# Antibody substitutions against a LytR/AlgR family regulator

The target is a LytR/AlgR family response regulator transcription factor from Cytophagales, possibly a single domain: MKVAIHPGTRNSYSEFQLQSVARHLNLPDIVLPFWGQRRKIPAYRITWLEGKGNYTVVHFSDGSEMIVSLTLKKLEGRLPSEIFVRPHKKSIINLLYLQEIRTGKSVSICLANGNEIEVSRRKTTQFMKLVVAFQQEFLPLTMPYAMA

Starting antibody Fv, numbered sequentially along each chain: VH: EVQLVESGPALVKPTQTLTLTCSFSGFSLSTSDIIISWIRQPPGKALEWLALILFNPNFEYITYSSSLKTRLTISKDTSKSQVVLTMTNMDPVDTATYYCARIFLDPETGTIAFDLWGRGTLVTVSS VL: QPVLTQPPSASGTPGQRVTISCSGSSSFSRDSLMSWYQQVPGTAPKLLIYGNNQRASGVPDRFSGSKSATSASLAISGLQSEDEADYYCAAFDFGRGSQWVFGGGTKLTVL

Predicted structure:
Amino acid sequence: MKVAIHPGTRNSYSEFQLQSVARHLNLPDIVLPFWGQRRKIPAYRITWLEGKGNYTVVHFSDGSEMIVSLTLKKLEGRLPSEIFVRPHKKSIINLLYLQEIRTGKSVSICLANGNEIEVSRRKTTQFMKLVVAFQQEFLPLTMPYAMA
Amino acid sequence: EVQLVESGPALVKPTQTLTLTCSFSGFSLSTSDIIISWIRQPPGKALEWLALILFNPNFEYITYSSSLKTRLTISKDTSKSQVVLTMTNMDPVDTATYYCARIFLDPETGTIAFDLWGRGTLVTVSS
Amino acid sequence: QPVLTQPPSASGTPGQRVTISCSGSSSFSRDSLMSWYQQVPGTAPKLLIYGNNQRASGVPDRFSGSKSATSASLAISGLQSEDEADYYCAAFDFGRGSQWVFGGGTKLTVL
Repeated sequence: MKVAIHPGTRNSYSEFQLQSVARHLNLPDIVLPFWGQRRKIPAYRITWLEGKGNYTVVHFSDGSEMIVSLTLKKLEGRLPSEIFVRPHKKSIINLLYLQEIRTGKSVSICLANGNEIEVSRRKTTQFMKLVVAFQQEFLPLTMPYAMA
Repeated sequence: EVQLVESGPALVKPTQTLTLTCSFSGFSLSTSDIIISWIRQPPGKALEWLALILFNPNFEYITYSSSLKTRLTISKDTSKSQVVLTMTNMDPVDTATYYCARIFLDPETGTIAFDLWGRGTLVTVSS
Repeated sequence: QPVLTQPPSASGTPGQRVTISCSGSSSFSRDSLMSWYQQVPGTAPKLLIYGNNQRASGVPDRFSGSKSATSASLAISGLQSEDEADYYCAAFDFGRGSQWVFGGGTKLTVL
């Protein structure tokens, strides 16, 4: 069974909507030791993080990626928990890019970029609670379809 | 002492696949992350990056030059202490000296650089 | 195509200070950590500077690096005849598929 996160709209927020979410949630910019770079990154630019042993690949909304020499465990504590969740030992996702939840024998999610991420069975209940809480807080911020 | 040595054919015909090997020594494969890159330089021209592979016994990460990625494959053979690059559909414009190099990474700052280079191997693509 | 631009040549006399520039688009080079390489003709490149301004082991103090917004510089003070070489800047660009970019190189002549 497929559950769309934003019924009646595409799971694609405008830059203005993303900035509004960041201001409302008081999200800090993220500073990580990216390979070859020194900059602050708005949290809404990161779509998901992929664990590779002692390294993590950080995926961005423009389709680019960067590497840090930190584990997902270490990164989890440096990311705003309002929008970043760890549904699996190898993945941290940004709820702003959650397009679809698929249920069946196991739970998986689909991000706006087409990636499918497994949700571990142990984490399913808490993950679903976080998604509901996020939608309740986030929908008013996006108001693109709130008033008819 | 840490060393990198490139090997491969000196001459390749157009359309053939080039296979290059970077043999490395002085690295601890069981305890060290290894990052090896290939760079080429046509005669009298600038350096051009091709690919890198980061690996340890449990995982690898690979990235390619965006302009050449459909022609390139990089892989490791840890039993032989080698990194292998293949490049398909060779053309005379691919004539170059091919280098393998190690990437130094400072995990605290994210600083990266090519800190060790092989001496290079010239590959000529002729008619 | 390269996004890092260097002058094709530079020159100086022994004892002079020479500066080689490396510039790129603001979106790429503002946040990039630059490295510099020396290549004596017929040899492999050698790392001089990493992290914009840190000298590699064994590199004399007369080599220095700096970076402002979109431009990096390699400076060689007290120029010597053995400094005659090609010099390349390089940076890692995540905005283009996580790839390295080299500058076009600068041929330094010591007169």

No binding measurements enter this account; every structure and effect is predicted.

## CDR-H3 beside target G36

Q: Does heavy-chain T109→Q + G110→D help, hurt or leave binding unchanged?

A: It is predicted to hurt. In CDR-H3, T109 grazes target P33, F34, Q37 and R38, while G110 makes a backbone hydrogen bond with target G36. The mutant has no reliable pose. Larger polar side chains may fit poorly here.

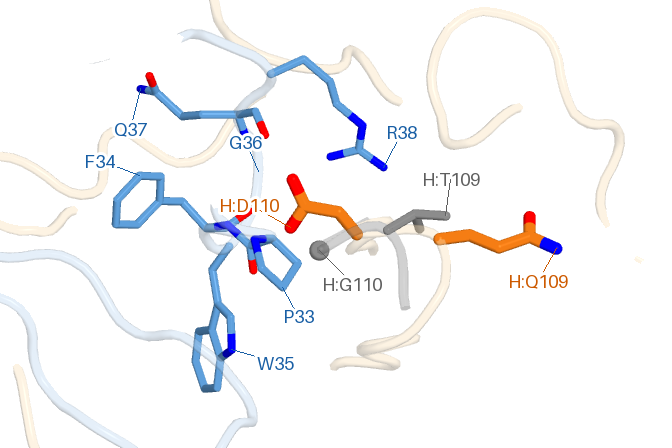
Heavy-chain T109→Q + G110→D by target P33–R38, with old side chains gray, new ones orange and target residues blue. In every panel, a dashed line is a polar contact in that particular model; the description keeps to bonds found in a majority of the models.

Q: Would heavy-chain E108→Y + T109→S + G110→Q bind weaker or stronger than the running best?

A: Weaker, the prediction says. E108 originally just brushes target P33, and the mutant again cannot be placed confidently. Both mutants put a polar side chain at 110, but both also replace T109, so the cause is unresolved.

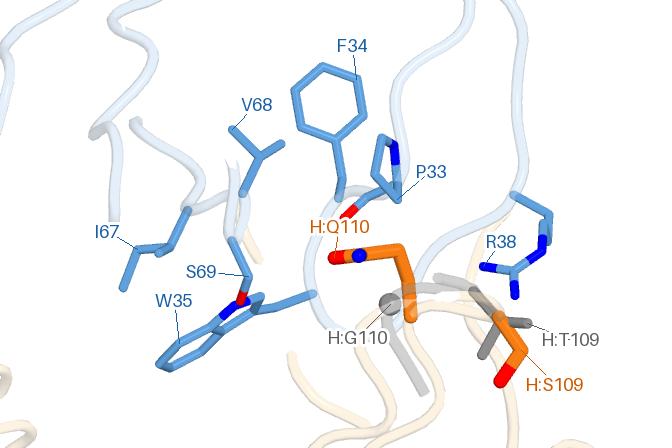
Heavy-chain T109→S + G110→Q by target P33–W35 and R38.

## CDR-H2 and the light-chain loops

Q: How does predicted affinity change with heavy-chain F59→V + light-chain F94→N?

A: It rises, and this mutant becomes the running best. In CDR-H2, V59 keeps phenylalanine's contact with target K52 but loses Y55. In CDR-L3, F94 rests against target Q37 and M66; asparagine keeps M66, packs against W35 and hydrogen-bonds to its backbone. That bond plausibly helps, although heavy-chain L54 loses W35 and neither substitution is tested alone.

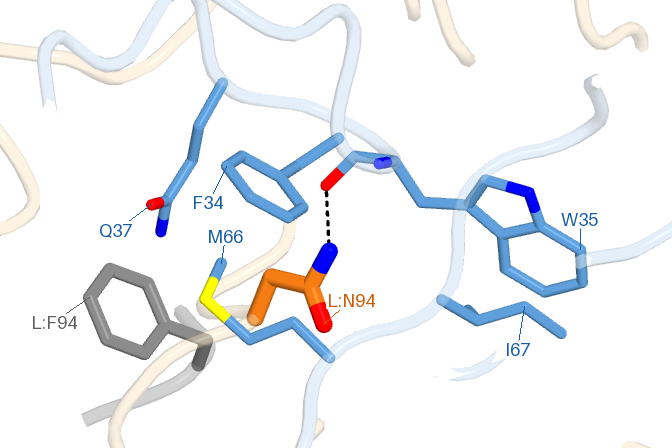
Light-chain F94→N by target F34, W35, Q37 and M66.

Q: Tighter or looser binding after light-chain S32→R + D93→Y?

A: Neither, as modelled, so both are set aside. In CDR-L1, arginine only skims target G36 and Q37, as serine does. In CDR-L3, D93 grazes target Q37, while tyrosine finds no lasting contact.

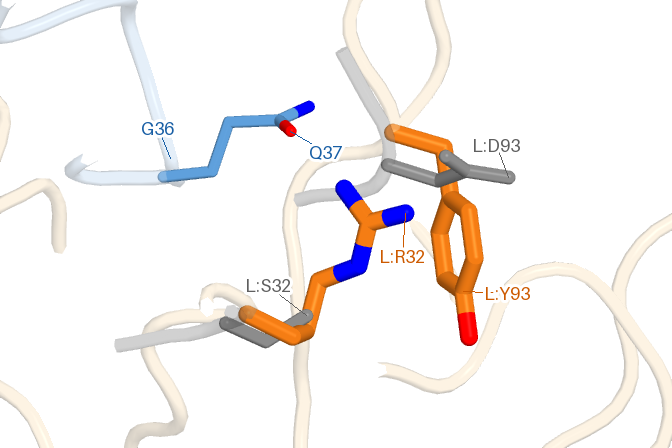
Light-chain S32→R + D93→Y by target G36 and Q37.

## Around target W35 and Q37

Q: Would heavy-chain L105→H + light-chain F92→Y make a stronger or weaker binder?

A: A weaker one, by prediction. Both original residues lie against target W35. Y92 stays there, but H105 trades it for hydrogen bonds to target Y55 and S69 and packing against Y55. Heavy-chain D33 also gains a hydrogen bond to target N54. These polar contacts may not repay the loss of leucine's nonpolar cover over the tryptophan.

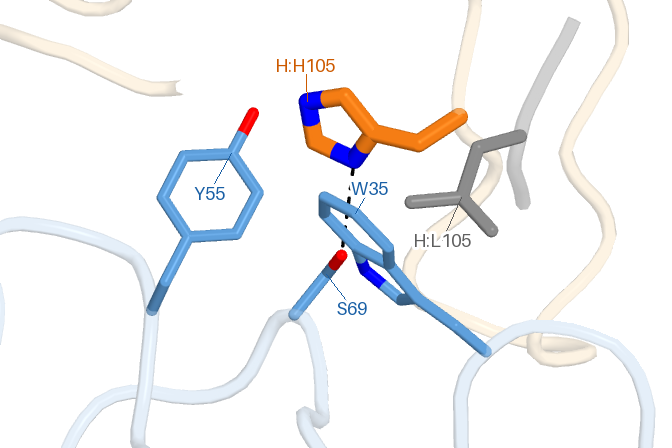
Heavy-chain L105→H by target W35, Y55 and S69.

Q: Is heavy-chain V59→F + G110→I helpful, harmful or neutral?

A: Neutral, as computed, and the running best stands. F59 touches target G53 and Y55 as well as K52. I110 keeps the backbone bond to target G36 and adds packing against P33, Q37 and R38, so glycine is dispensable there. Losses elsewhere, including heavy-chain Y61 against target W35, may offset the gains.

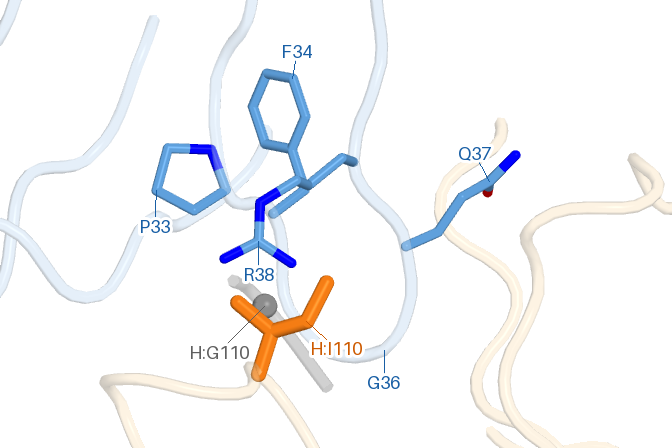
Heavy-chain G110→I by target P33 and G36–R38.

Q: Would heavy-chain G110→I + light-chain S32→R + F92→V bind weaker or stronger than the running best?

A: Stronger, by prediction, and all three carry forward. I110 again adds packing against target P33, Q37 and R38, and R32 now hydrogen-bonds to Q37. The smaller V92 nearly loses target W35, which gains heavy-chain L52 and L54 as neighbors while losing I35 and Y61. G110→I and S32→R each appeared in a neutral mutant, so their value may depend on context.

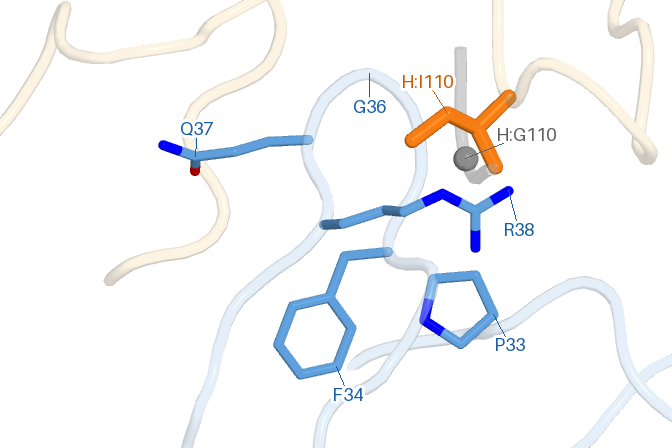
Heavy-chain G110→I by target P33 and G36–R38.

Q: What happens to predicted affinity with heavy-chain L105→V + light-chain D31→L?

A: It falls sharply, with no dependable pose. L105 lies against target W35, which the shorter valine may struggle to reach. D31, salt-bridged to target R39 in the starting design, now only grazes G36 and Q37, though a nonpolar replacement could still disturb CDR-L1.

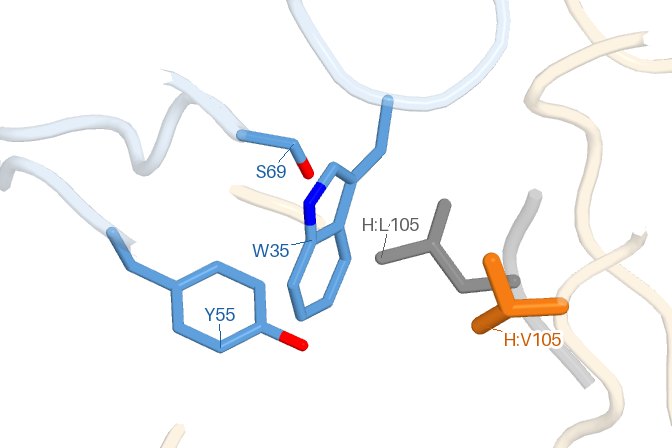
Heavy-chain L105→V by target W35, Y55 and S69.

## The target backbone and aromatic side chains

Q: Tighter or looser after heavy-chain V59→F + light-chain L33→Q + N94→F?

A: Much looser, as modelled, and the pose is uncertain. V59 contacts target K52, L33 packs against target G36 and shares a backbone hydrogen bond with it, and N94 bonds to the W35 backbone. Phenylalanine's side chain cannot make that last bond. Still, the starting design has both phenylalanines, which casts suspicion on L33→Q or the combination.

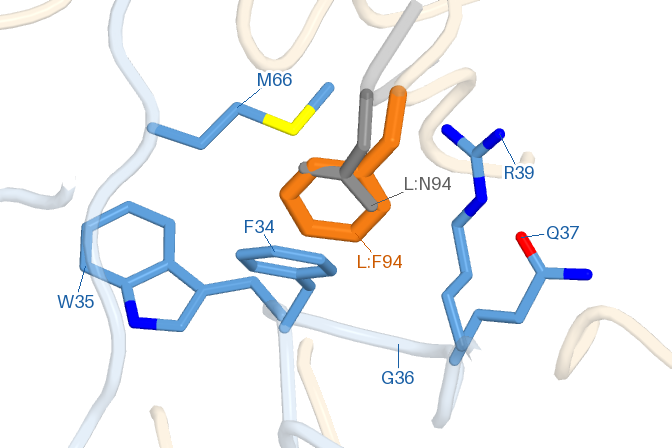
Light-chain N94→F by target F34, W35 and M66.

Q: Would you call heavy-chain L105→F + I112→M a stronger or weaker binder?

A: Weaker, the model suggests. Both CDR-H3 positions keep touching target W35, F105 adds S69, and heavy-chain Y61 and light-chain V92 also reach W35. The contacts do not explain the decline.

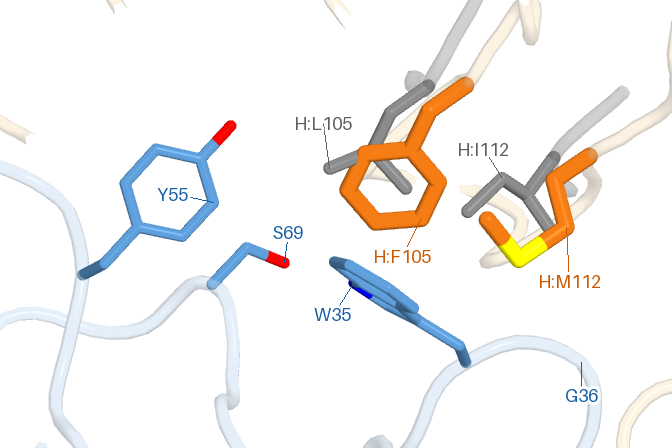
Heavy-chain L105→F + I112→M by target W35 and S69.

Q: Does light-chain R30→K + L33→M + S98→D help, hurt or do neither?

A: It hurts greatly in the prediction, leaving no trustworthy pose. R30 and L33 hydrogen-bond through their backbones to target Q37 and G36, and S98 brushes target I67. New side chains might shift CDR-L1 out of register, or aspartate might be repelled by target E65, which S98 contacts in the starting design.

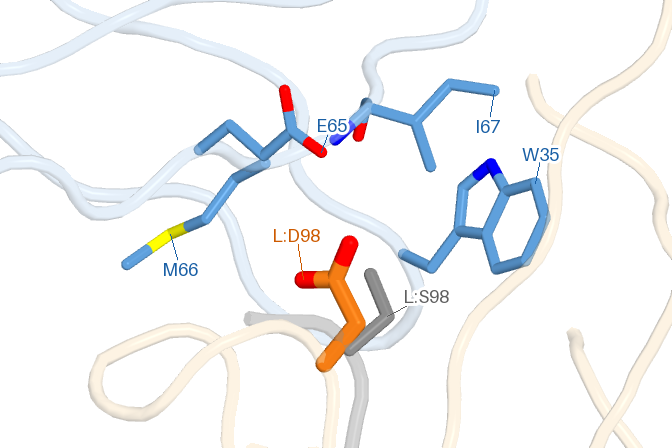
Light-chain S98→D by target W35 and E65–I67.

Q: Would heavy-chain D33→R + L54→P bind weaker or stronger than the running best?

A: Far weaker, by prediction, with no convincing pose. D33 in CDR-H1 hydrogen-bonds to and rests against target Y55, while L54 in CDR-H2 contacts both W35 and Y55. Arginine reverses the charge and proline constrains the backbone, so either could disrupt this patch.

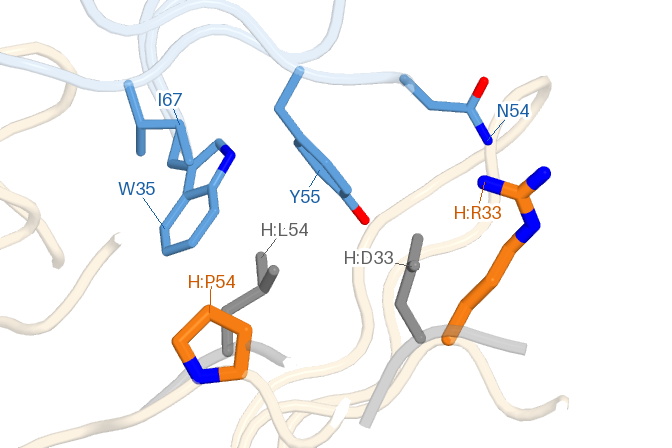
Heavy-chain D33→R + L54→P by target W35, N54 and Y55.

## CDR-H3 and CDR-L3

Q: How does predicted affinity respond to heavy-chain I112→V + light-chain D93→Y?

A: It rises, and both substitutions join the running best. Valine keeps isoleucine's contact with target W35, while Y93 just reaches target Q37, where D93 has no stable partner. Heavy-chain I35 replaces L52 against W35, light-chain R32 packs against Q37, and light-chain R96 hydrogen-bonds to the target D62 backbone, though heavy-chain E108 loses a bond to target R38. The benefit may therefore come indirectly, from neighbors settling.

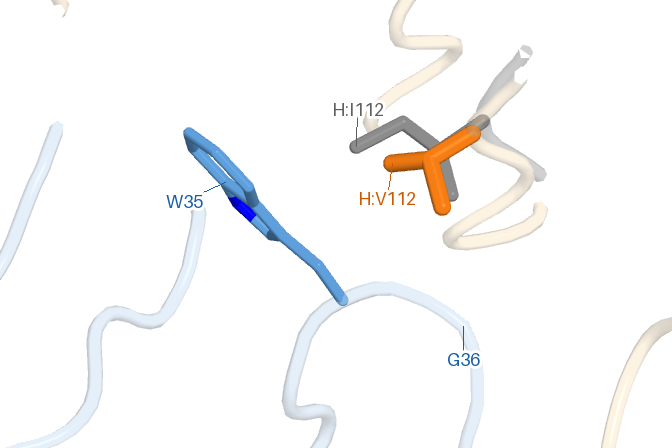
Heavy-chain I112→V by target W35 and G36.

Q: Tighter or looser after heavy-chain P107→I + light-chain R96→N?

A: Much looser, as computed, and the pose is unreliable. R96 forms a salt bridge and a hydrogen bond with target D62, and neutral asparagine cannot supply the charge. P107 only grazes target S69, but its rigidity may shape CDR-H3, so either loss could matter.

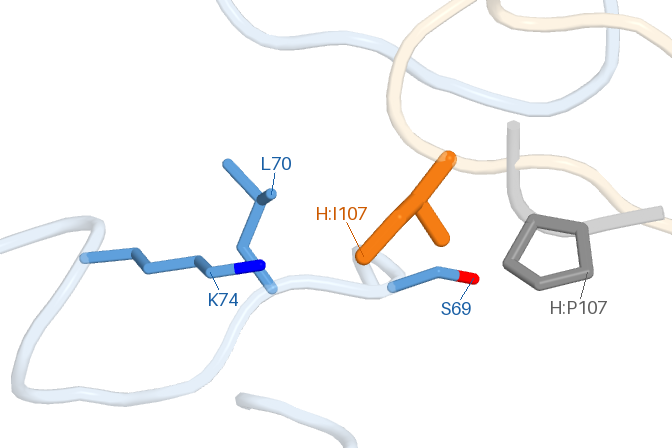
Heavy-chain P107→I by target S69, L70 and K74.

## The whole interface

The best design carries heavy-chain F59→V + G110→I + I112→V and light-chain S32→R + F92→V + D93→Y + F94→N. It is predicted to bind far better than the start, with moderate confidence in the modelled interface.

Its sequence: VH: EVQLVESGPALVKPTQTLTLTCSFSGFSLSTSDIIISWIRQPPGKALEWLALILFNPNVEYITYSSSLKTRLTISKDTSKSQVVLTMTNMDPVDTATYYCARIFLDPETITVAFDLWGRGTLVTVSS VL: QPVLTQPPSASGTPGQRVTISCSGSSSFSRDRLMSWYQQVPGTAPKLLIYGNNQRASGVPDRFSGSKSATSASLAISGLQSEDEADYYCAAVYNGRGSQWVFGGGTKLTVL

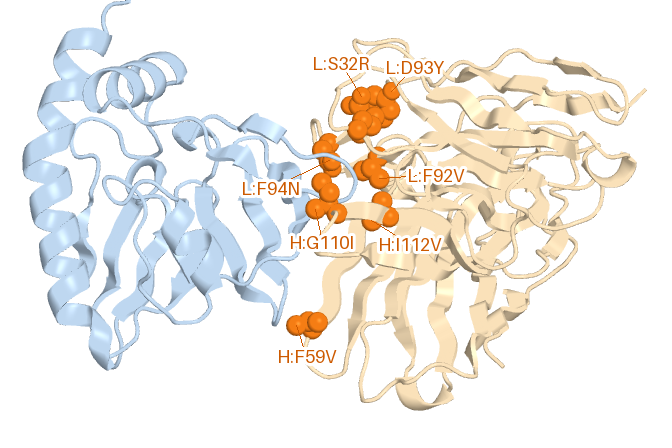
The final complex, with the target pale blue, the binder pale orange and changed side chains as orange spheres.

The predictions favor surrounding target W35 with nonpolar side chains: heavy-chain I35, L54, L105 and V112, plus light-chain W100. Beside it, heavy-chain I110 and light-chain L33 pack against the target loop and make backbone hydrogen bonds with G36. Heavy-chain V59 and Y61 cover target K52 and I67 respectively.

They also favor polar side chains with specific partners: heavy-chain D33 for target Y55, light-chain R32 for Q37, light-chain N94 for the W35 backbone, and positively charged light-chain R96 for D62.

They argue against replacing heavy-chain L105 or light-chain L33, putting polar side chains at heavy-chain 110, or disturbing the Y55 and D62 contacts. Because every mutant combines substitutions, these single-position lessons remain inferences.